# Designing a minibinder for head decoration protein

Target, head decoration protein: MEPRKMKIVDTKHSVTGPVVTKVGPNKVETKAKIYSCALILTDGTPQPPTLENVMGETERQTVVGQYIVKADEVNEEVAKSEAYKAALNRVYSYGFTVVE

Starting binder: DKKIRKVIKLAAEYSDESNYKSKNLKFMAKQFKDDLQMYVGKLEKENSYDNAVKLVASTYYWAELLSPEFLKKLKKILD

Computed backbone of the complex, before any changes:
């Protein structure tokens, strides 16, 4: 069996929200933020050439981890770290081996 | 709530990889489907405010990532 060896070529952190929902007594104050971490992975497979594709680029797969918090409870350092951990755990759940 | 049921129906529609052409988008749609199933399962087990908020937030994130059309429809439900 050959495990898929994947290299992380980029890590993108983002924050979505606040997303406001109309549930609960304080509708406009009940907000969630989504901290996300997108890991851009490649196994070295060349992409077919296109006008938009620079020669030498490889096919990429994106794995996303998220950490959803209430907006008033945010520790941003912790939330970004948890999103990264979630993304990495998802990579492992697909049977990928991360190479340097 | 009728709003939550509308969100779940829309999310189920847009979690289908057949909506997307690129291999990477299909791969991400599969991840969204997994997350959707998890949050729907949690909401069915415990119909709580916290679980409903997480379902909506997760769906919003995936809509923003996957498709402008999905996001636009979702925003109408949430408005």
């Amino acid at each position: 069996m050959e495990p898929r060896k994947m290299k992380i070529v980029d890590t993108k952190h983002s924050v979505t929200g606040p997303v406001v929902t109309k549930v609960g007594p304080n509708k406009v104050e009940t907000k969630a933020k989504i901290y996300s971490c997108a890991l851009i992975l490649t196994d070295g497979t060349p992409q077919p050439p296109t006008l938009e594709n620079v020669m030498g680029e490889t096919e990429r797969q994106t794995v996303v981890g998220q950490y959803i918090v209430k907006a008033d409870e945010v520790n941003e350092e912790v939330a970004k770290s948890e999103a990264y951990k979630a993304a990495l755990n998802r990579v492992y759940s697909y049977g990928f081996t991360v190479v340097e | 709530d009728k709003k939550i049921r509308k969100v779940i129906k829309l999310a189920a529609e847009y979690s289908d990889e057949s909506n997307y052409k690129s291999k990477n988008l299909k791969f991400m749609a599969k991840q969204f489907k997994d997350d959707l199933q998890m949050y729907v399962g949690k909401l069915e087990k415990e119909n709580s405010y916290d679980n409903a908020v997480k379902l909506v937030a997760s769906t919003y994130y995936w809509a923003e990532l996957l498709s402008p059309e999905f996001l636009k429809k979702l925003k109408k439900i949430l408005d």

All structures and binding outcomes here are computer predictions, not measurements.

## Mutant 1: S58N and Y61F

Q: Binder S58 hydrogen-bonds to target Q66, and Y61 rests against target I34, S36 and V64. Does swapping both leave less predicted affinity than the starting design has?

A: No, it retains about the same. N58 keeps the hydrogen bond, while F61 trades I34 for Q66, so the tyrosine hydroxyl seems dispensable. The starting design remains the current lead.

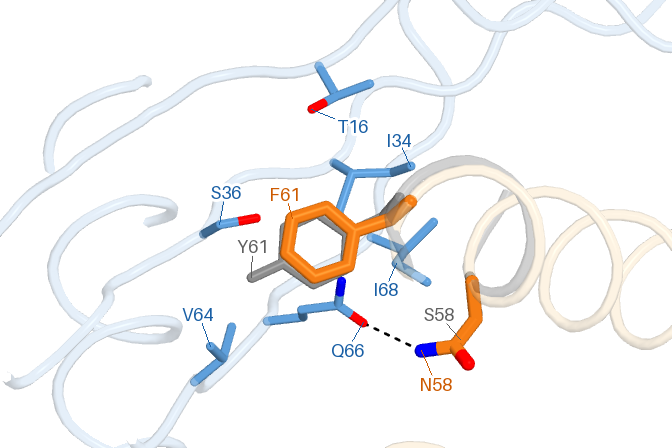
Y61F and S58N near target I34, S36, V64 and Q66, with old side chains gray, new ones orange and target residues blue. The close-ups each come from a single predicted structure, whose polar contacts are dashed; the text counts only contacts that most of the models share.

## Mutant 2: F27Y and D79F

Q: Binder F27 nestles among target Q61, T62, V63 and Y94, while D79 has no lasting contact. Is this mutant predicted to bind worse than the current lead?

A: Yes, so both swaps are dropped. Y27 loses Q61, as does binder N24, and F79 only grazes target V20. The added hydroxyl may fit poorly, though either swap could be responsible.

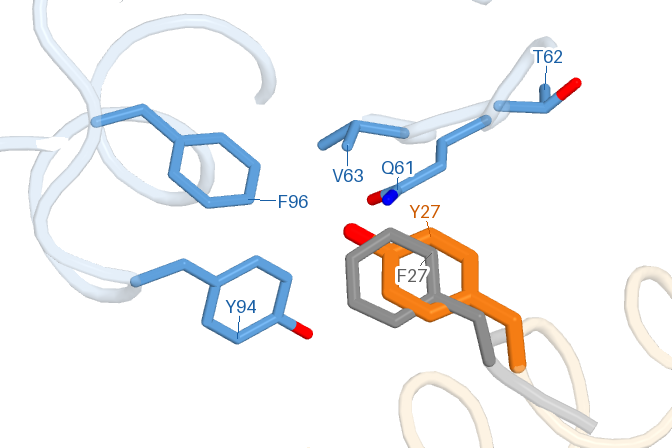
F27Y beside target Q61, T62, V63 and Y94.

## Mutant 3: Y49P

Q: Binder Y49, early in helix 3, touches target V23 and G24. How does proline alter the predicted interaction?

A: It enhances it, making this the current lead. P49 meets target V28, and binder Y39, V53 and A57 gain contacts. Proline suits helix starts, and its compact ring may let the helix settle closer.

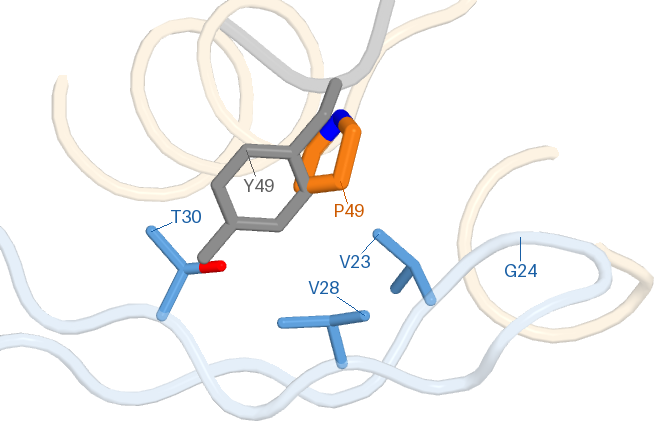
Y49P near target V23, G24 and V28.

## Mutant 4: K23M and D35A

Q: Binder K23 and D35, both in helix 2, form salt bridges with target E59 and R90, respectively. Does this mutant retain less predicted affinity?

A: Yes, far less, and it is discarded. M23 finds no stable partner, A35 only brushes R90, and binder S58 loses its bond to target Q66. Lost charge pairing is the likely cause, but the swaps cannot be separated here.

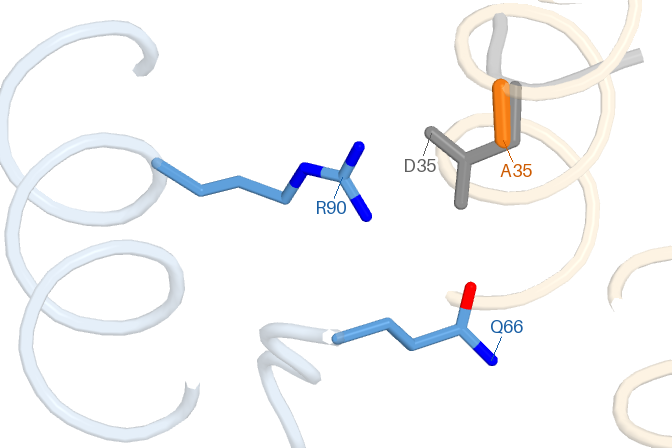
D35A near target Q66 and R90.

## Mutant 5: K3M and V53A

Q: Binder K3, in helix 1, has no regular partner, while V53 touches target T21, T30 and A32. Do these swaps make a worse binder in the model?

A: No, it is predicted to bind better and becomes the current lead. M3 skims target T21, K22 and V23, A53 keeps only T30, and binder P49 gains V23. Less bulk at 53 might ease the fit, although M3 could also contribute.

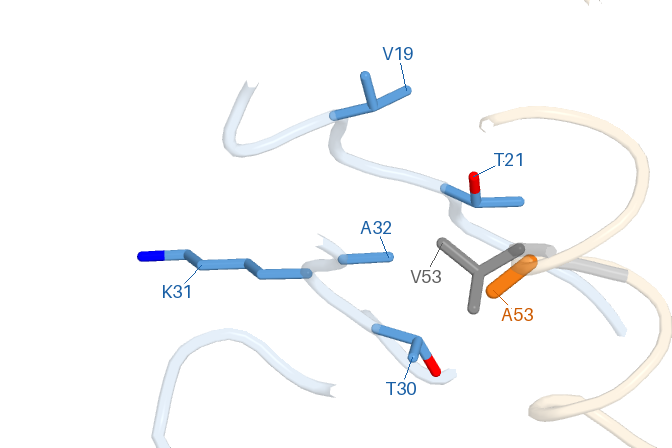
V53A near target T21, T30 and A32.

## Mutant 6: A57Y

Q: Binder A57, midway along helix 3, lies against target I34 and I68. What does tyrosine do to the predicted interaction?

A: It diminishes it, so alanine stays. Y57 adds hydrogen bonds to target V19 and T30 and reaches T21 and A32. However, binder K23, P49 and V56 all lose contacts, suggesting that the big ring displaces the binder.

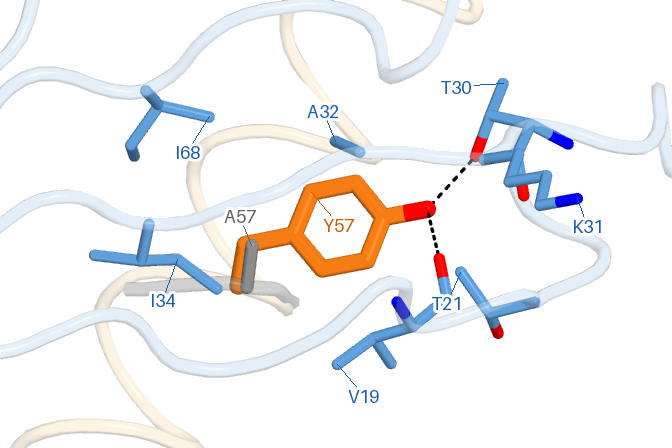
A57Y among target V19, T21, T30, A32, I34 and I68.

## Mutant 7: D35Q

Q: Binder D35 pairs with the positive charge of target R90. Does neutral glutamine retain less predicted affinity?

A: Yes, far less, so D35 is kept. Q35 hydrogen-bonds to target Q66, but the salt bridge is gone. This single swap suggests that polarity cannot substitute for charge, and it could explain much of the loss in mutant 4.

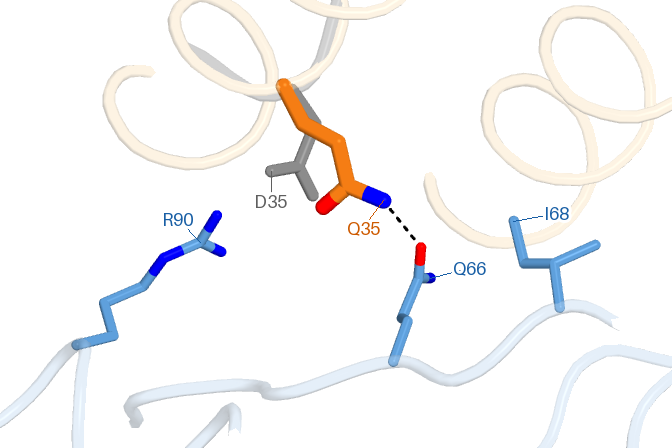
D35Q near target Q66 and R90.

## Mutant 8: Y61D

Q: Binder Y61 lays its ring across target I34, S36 and V64. Is the binder predicted to be worse with aspartate there?

A: No, it does better and becomes the current lead. D61 hydrogen-bonds to target T16, S36 and Q66 while still touching I34. Binder S58 and W62 gain contacts with Q66, and E64 bonds to T16. A short carboxylate apparently satisfies these hydroxyl and amide groups better than either aromatic ring.

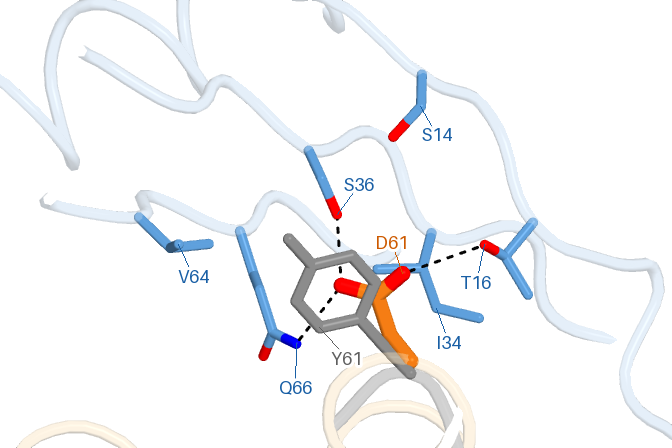
Y61D among target T16, I34, S36, V64 and Q66.

## Mutant 9: E13K

Q: Binder E13, in helix 1, makes no sustained target contact. How does reversing its charge alter the predicted interaction?

A: It leaves it essentially unaltered. K13 also stays clear of the target, which probably explains the indifference. The current lead stands.

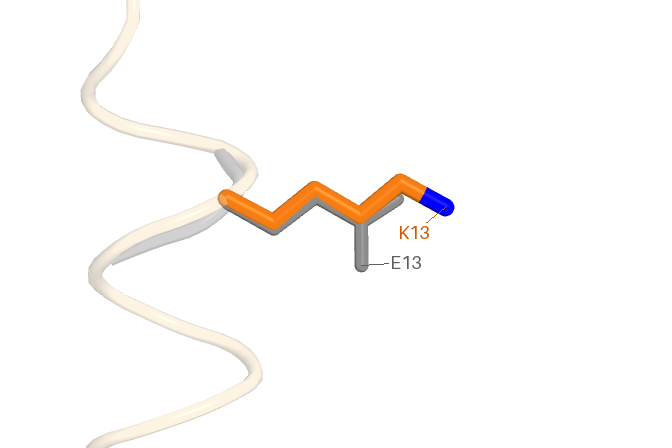
E13K, with no target residue close enough to draw.

## Mutant 10: L65Q

Q: Binder L65, late in helix 3, leans on target V64. Does glutamine hold less predicted affinity?

A: No, about the same, and the swap is not adopted. Q65 keeps V64 and adds a hydrogen bond to target S36. That bond may merely offset the loss of leucine's hydrophobic surface.

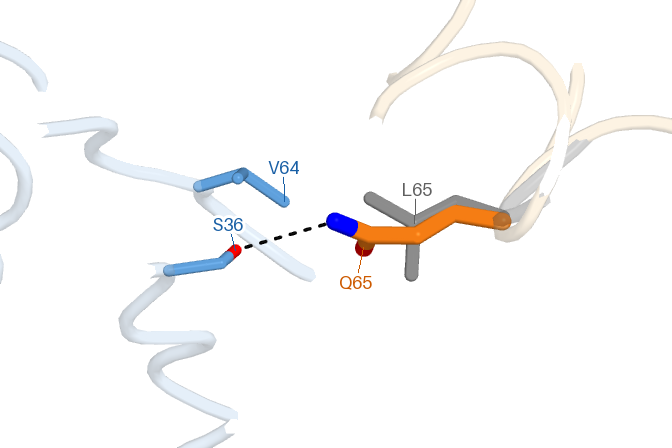
L65Q beside target S36 and V64.

## Mutant 11: D1E and F27V

Q: In the current lead, binder D1 touches target V23 and hydrogen-bonds to the G24 backbone, while F27 meets target Q61, T62, V63 and Y94. Is this mutant predicted to bind worse?

A: Yes, and neither swap survives. E1 loses both contacts, and V27 only grazes Q61 and T62. Valine is probably too short to replace the ring, though the loss at position 1 may matter too.

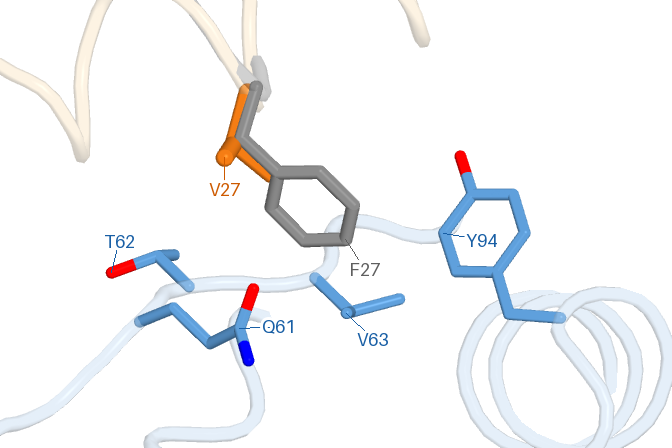
F27V near target Q61, T62, V63 and Y94.

## Mutant 12: N47D and L65Q

Q: Binder N47 sits in a loop without a stable target partner, and L65 touches target V64. How do these swaps alter the predicted interaction?

A: They leave it about the same, so the current lead holds. D47 finds no partner either, and Q65 again touches V64 and bonds to target S36. Given mutant 10, N47D appears neutral.

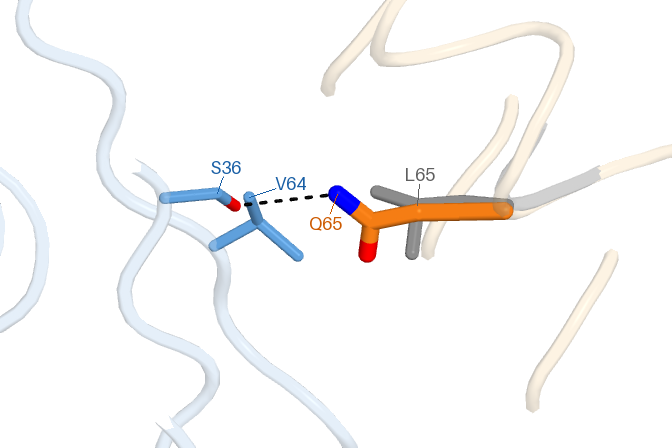
L65Q next to target S36 and V64.

## Mutant 13: K54E

Q: Binder K54, in helix 3, only brushes target I68. Does glutamate retain less predicted affinity?

A: No, it retains about the same, and K54 stays. E54 brushes I68 just as lightly. Neither residue forms a salt bridge with the target, so charge seems unimportant here.

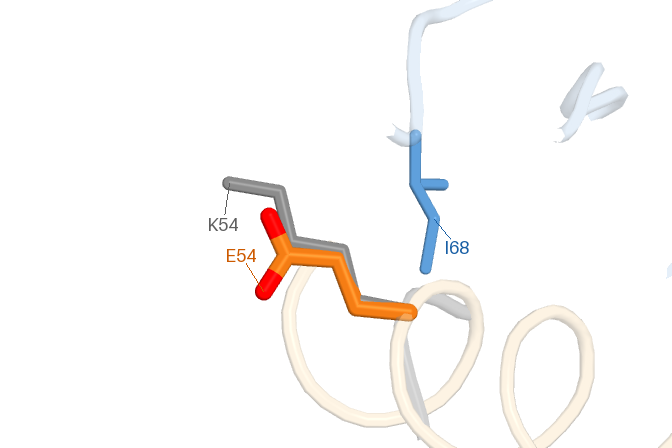
K54E near target I68.

## Mutant 14: A57N

Q: Binder A57 presents a methyl group to target I34 and I68. Is the binder predicted to be worse with asparagine?

A: Yes, so the swap is rejected. N57 touches the same isoleucines, and the contacts alone do not explain the drop. Plausibly, this hydrophobic spot disfavors a larger, polar group that gains no hydrogen bond.

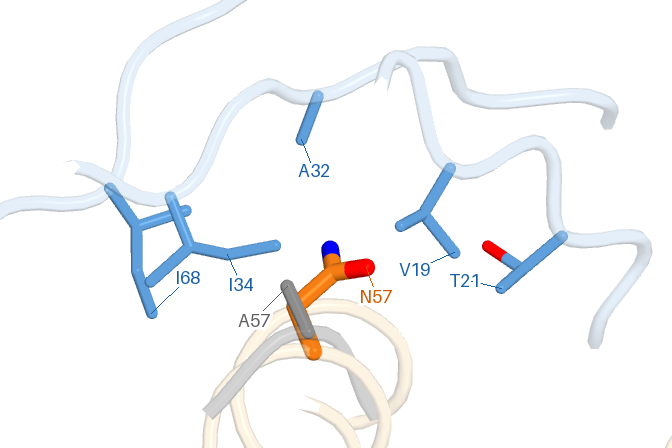
A57N against target I34 and I68.

## Mutant 15: A53K and D61I

Q: Binder A53 touches target T30, and D61 hydrogen-bonds to target T16, S36 and Q66. What do these swaps do to the predicted interaction?

A: They diminish it greatly and are discarded. I61 touches T16, I34 and Q66 without hydrogen bonding, K53 shifts to target A32, and binder D50 loses its salt bridge to target K70. Both the missing bonds and lysine's bulk may contribute.

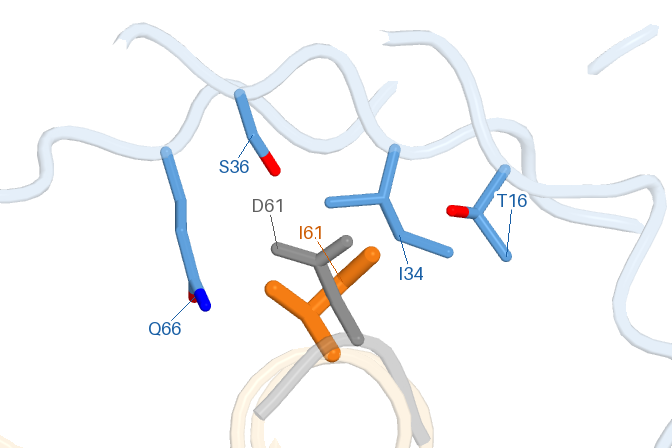
D61I among target T16, I34, S36 and Q66.

## Mutant 16: A52V and A57K

Q: In helix 3, binder A52 touches target V23, and A57 touches target I34 and I68. Does this mutant retain less predicted affinity?

A: Yes, far less, so both alanines stay. V52 keeps V23, while K57 trades I68 for A32. Binder D1, I4 and D50 lose their links to target G24, V23 and K70, respectively. Crowding would fit the other swaps at 57, but V52 may share the blame.

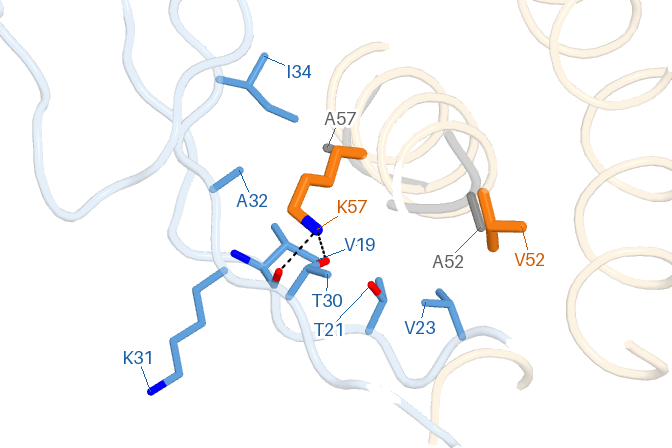
A57K and A52V near target V23, A32 and I34.

## What this target wants

The best design is mutant 8, which carries K3M, Y49P, V53A and Y61D and is predicted to bind far better than the start.

Final binder: DKMIRKVIKLAAEYSDESNYKSKNLKFMAKQFKDDLQMYVGKLEKENSPDNAAKLVASTYDWAELLSPEFLKKLKKILD

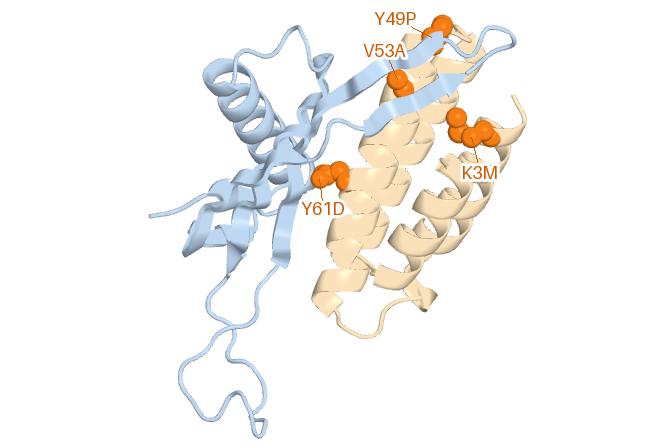
The final complex, with the target pale blue, the binder pale orange and side chains changed from the start as orange spheres.

On binder helix 2, the predictions favor a negative charge at 35 facing target R90 and, less certainly, phenylalanine at 27 against target Q61, T62, V63 and Y94. Binder N24 and Q31 hydrogen-bond to the target strand bearing T62 and V64, though neither was varied.

On helix 3, they favor compact residues against the target's strands: proline at 49 by V23 and V28, alanine at 57 by I34 and I68, and probably alanine at 53 by T30. Aspartate suits 61, where it bonds to target T16, S36 and Q66. Binder positions 13, 47, 54 and 65 tolerate the swaps tried.

The predictions argue against neutralizing binder D35, enlarging A57 or giving up the hydrogen bonds of D61. Extra contacts from one side chain can come at the expense of the fit around it.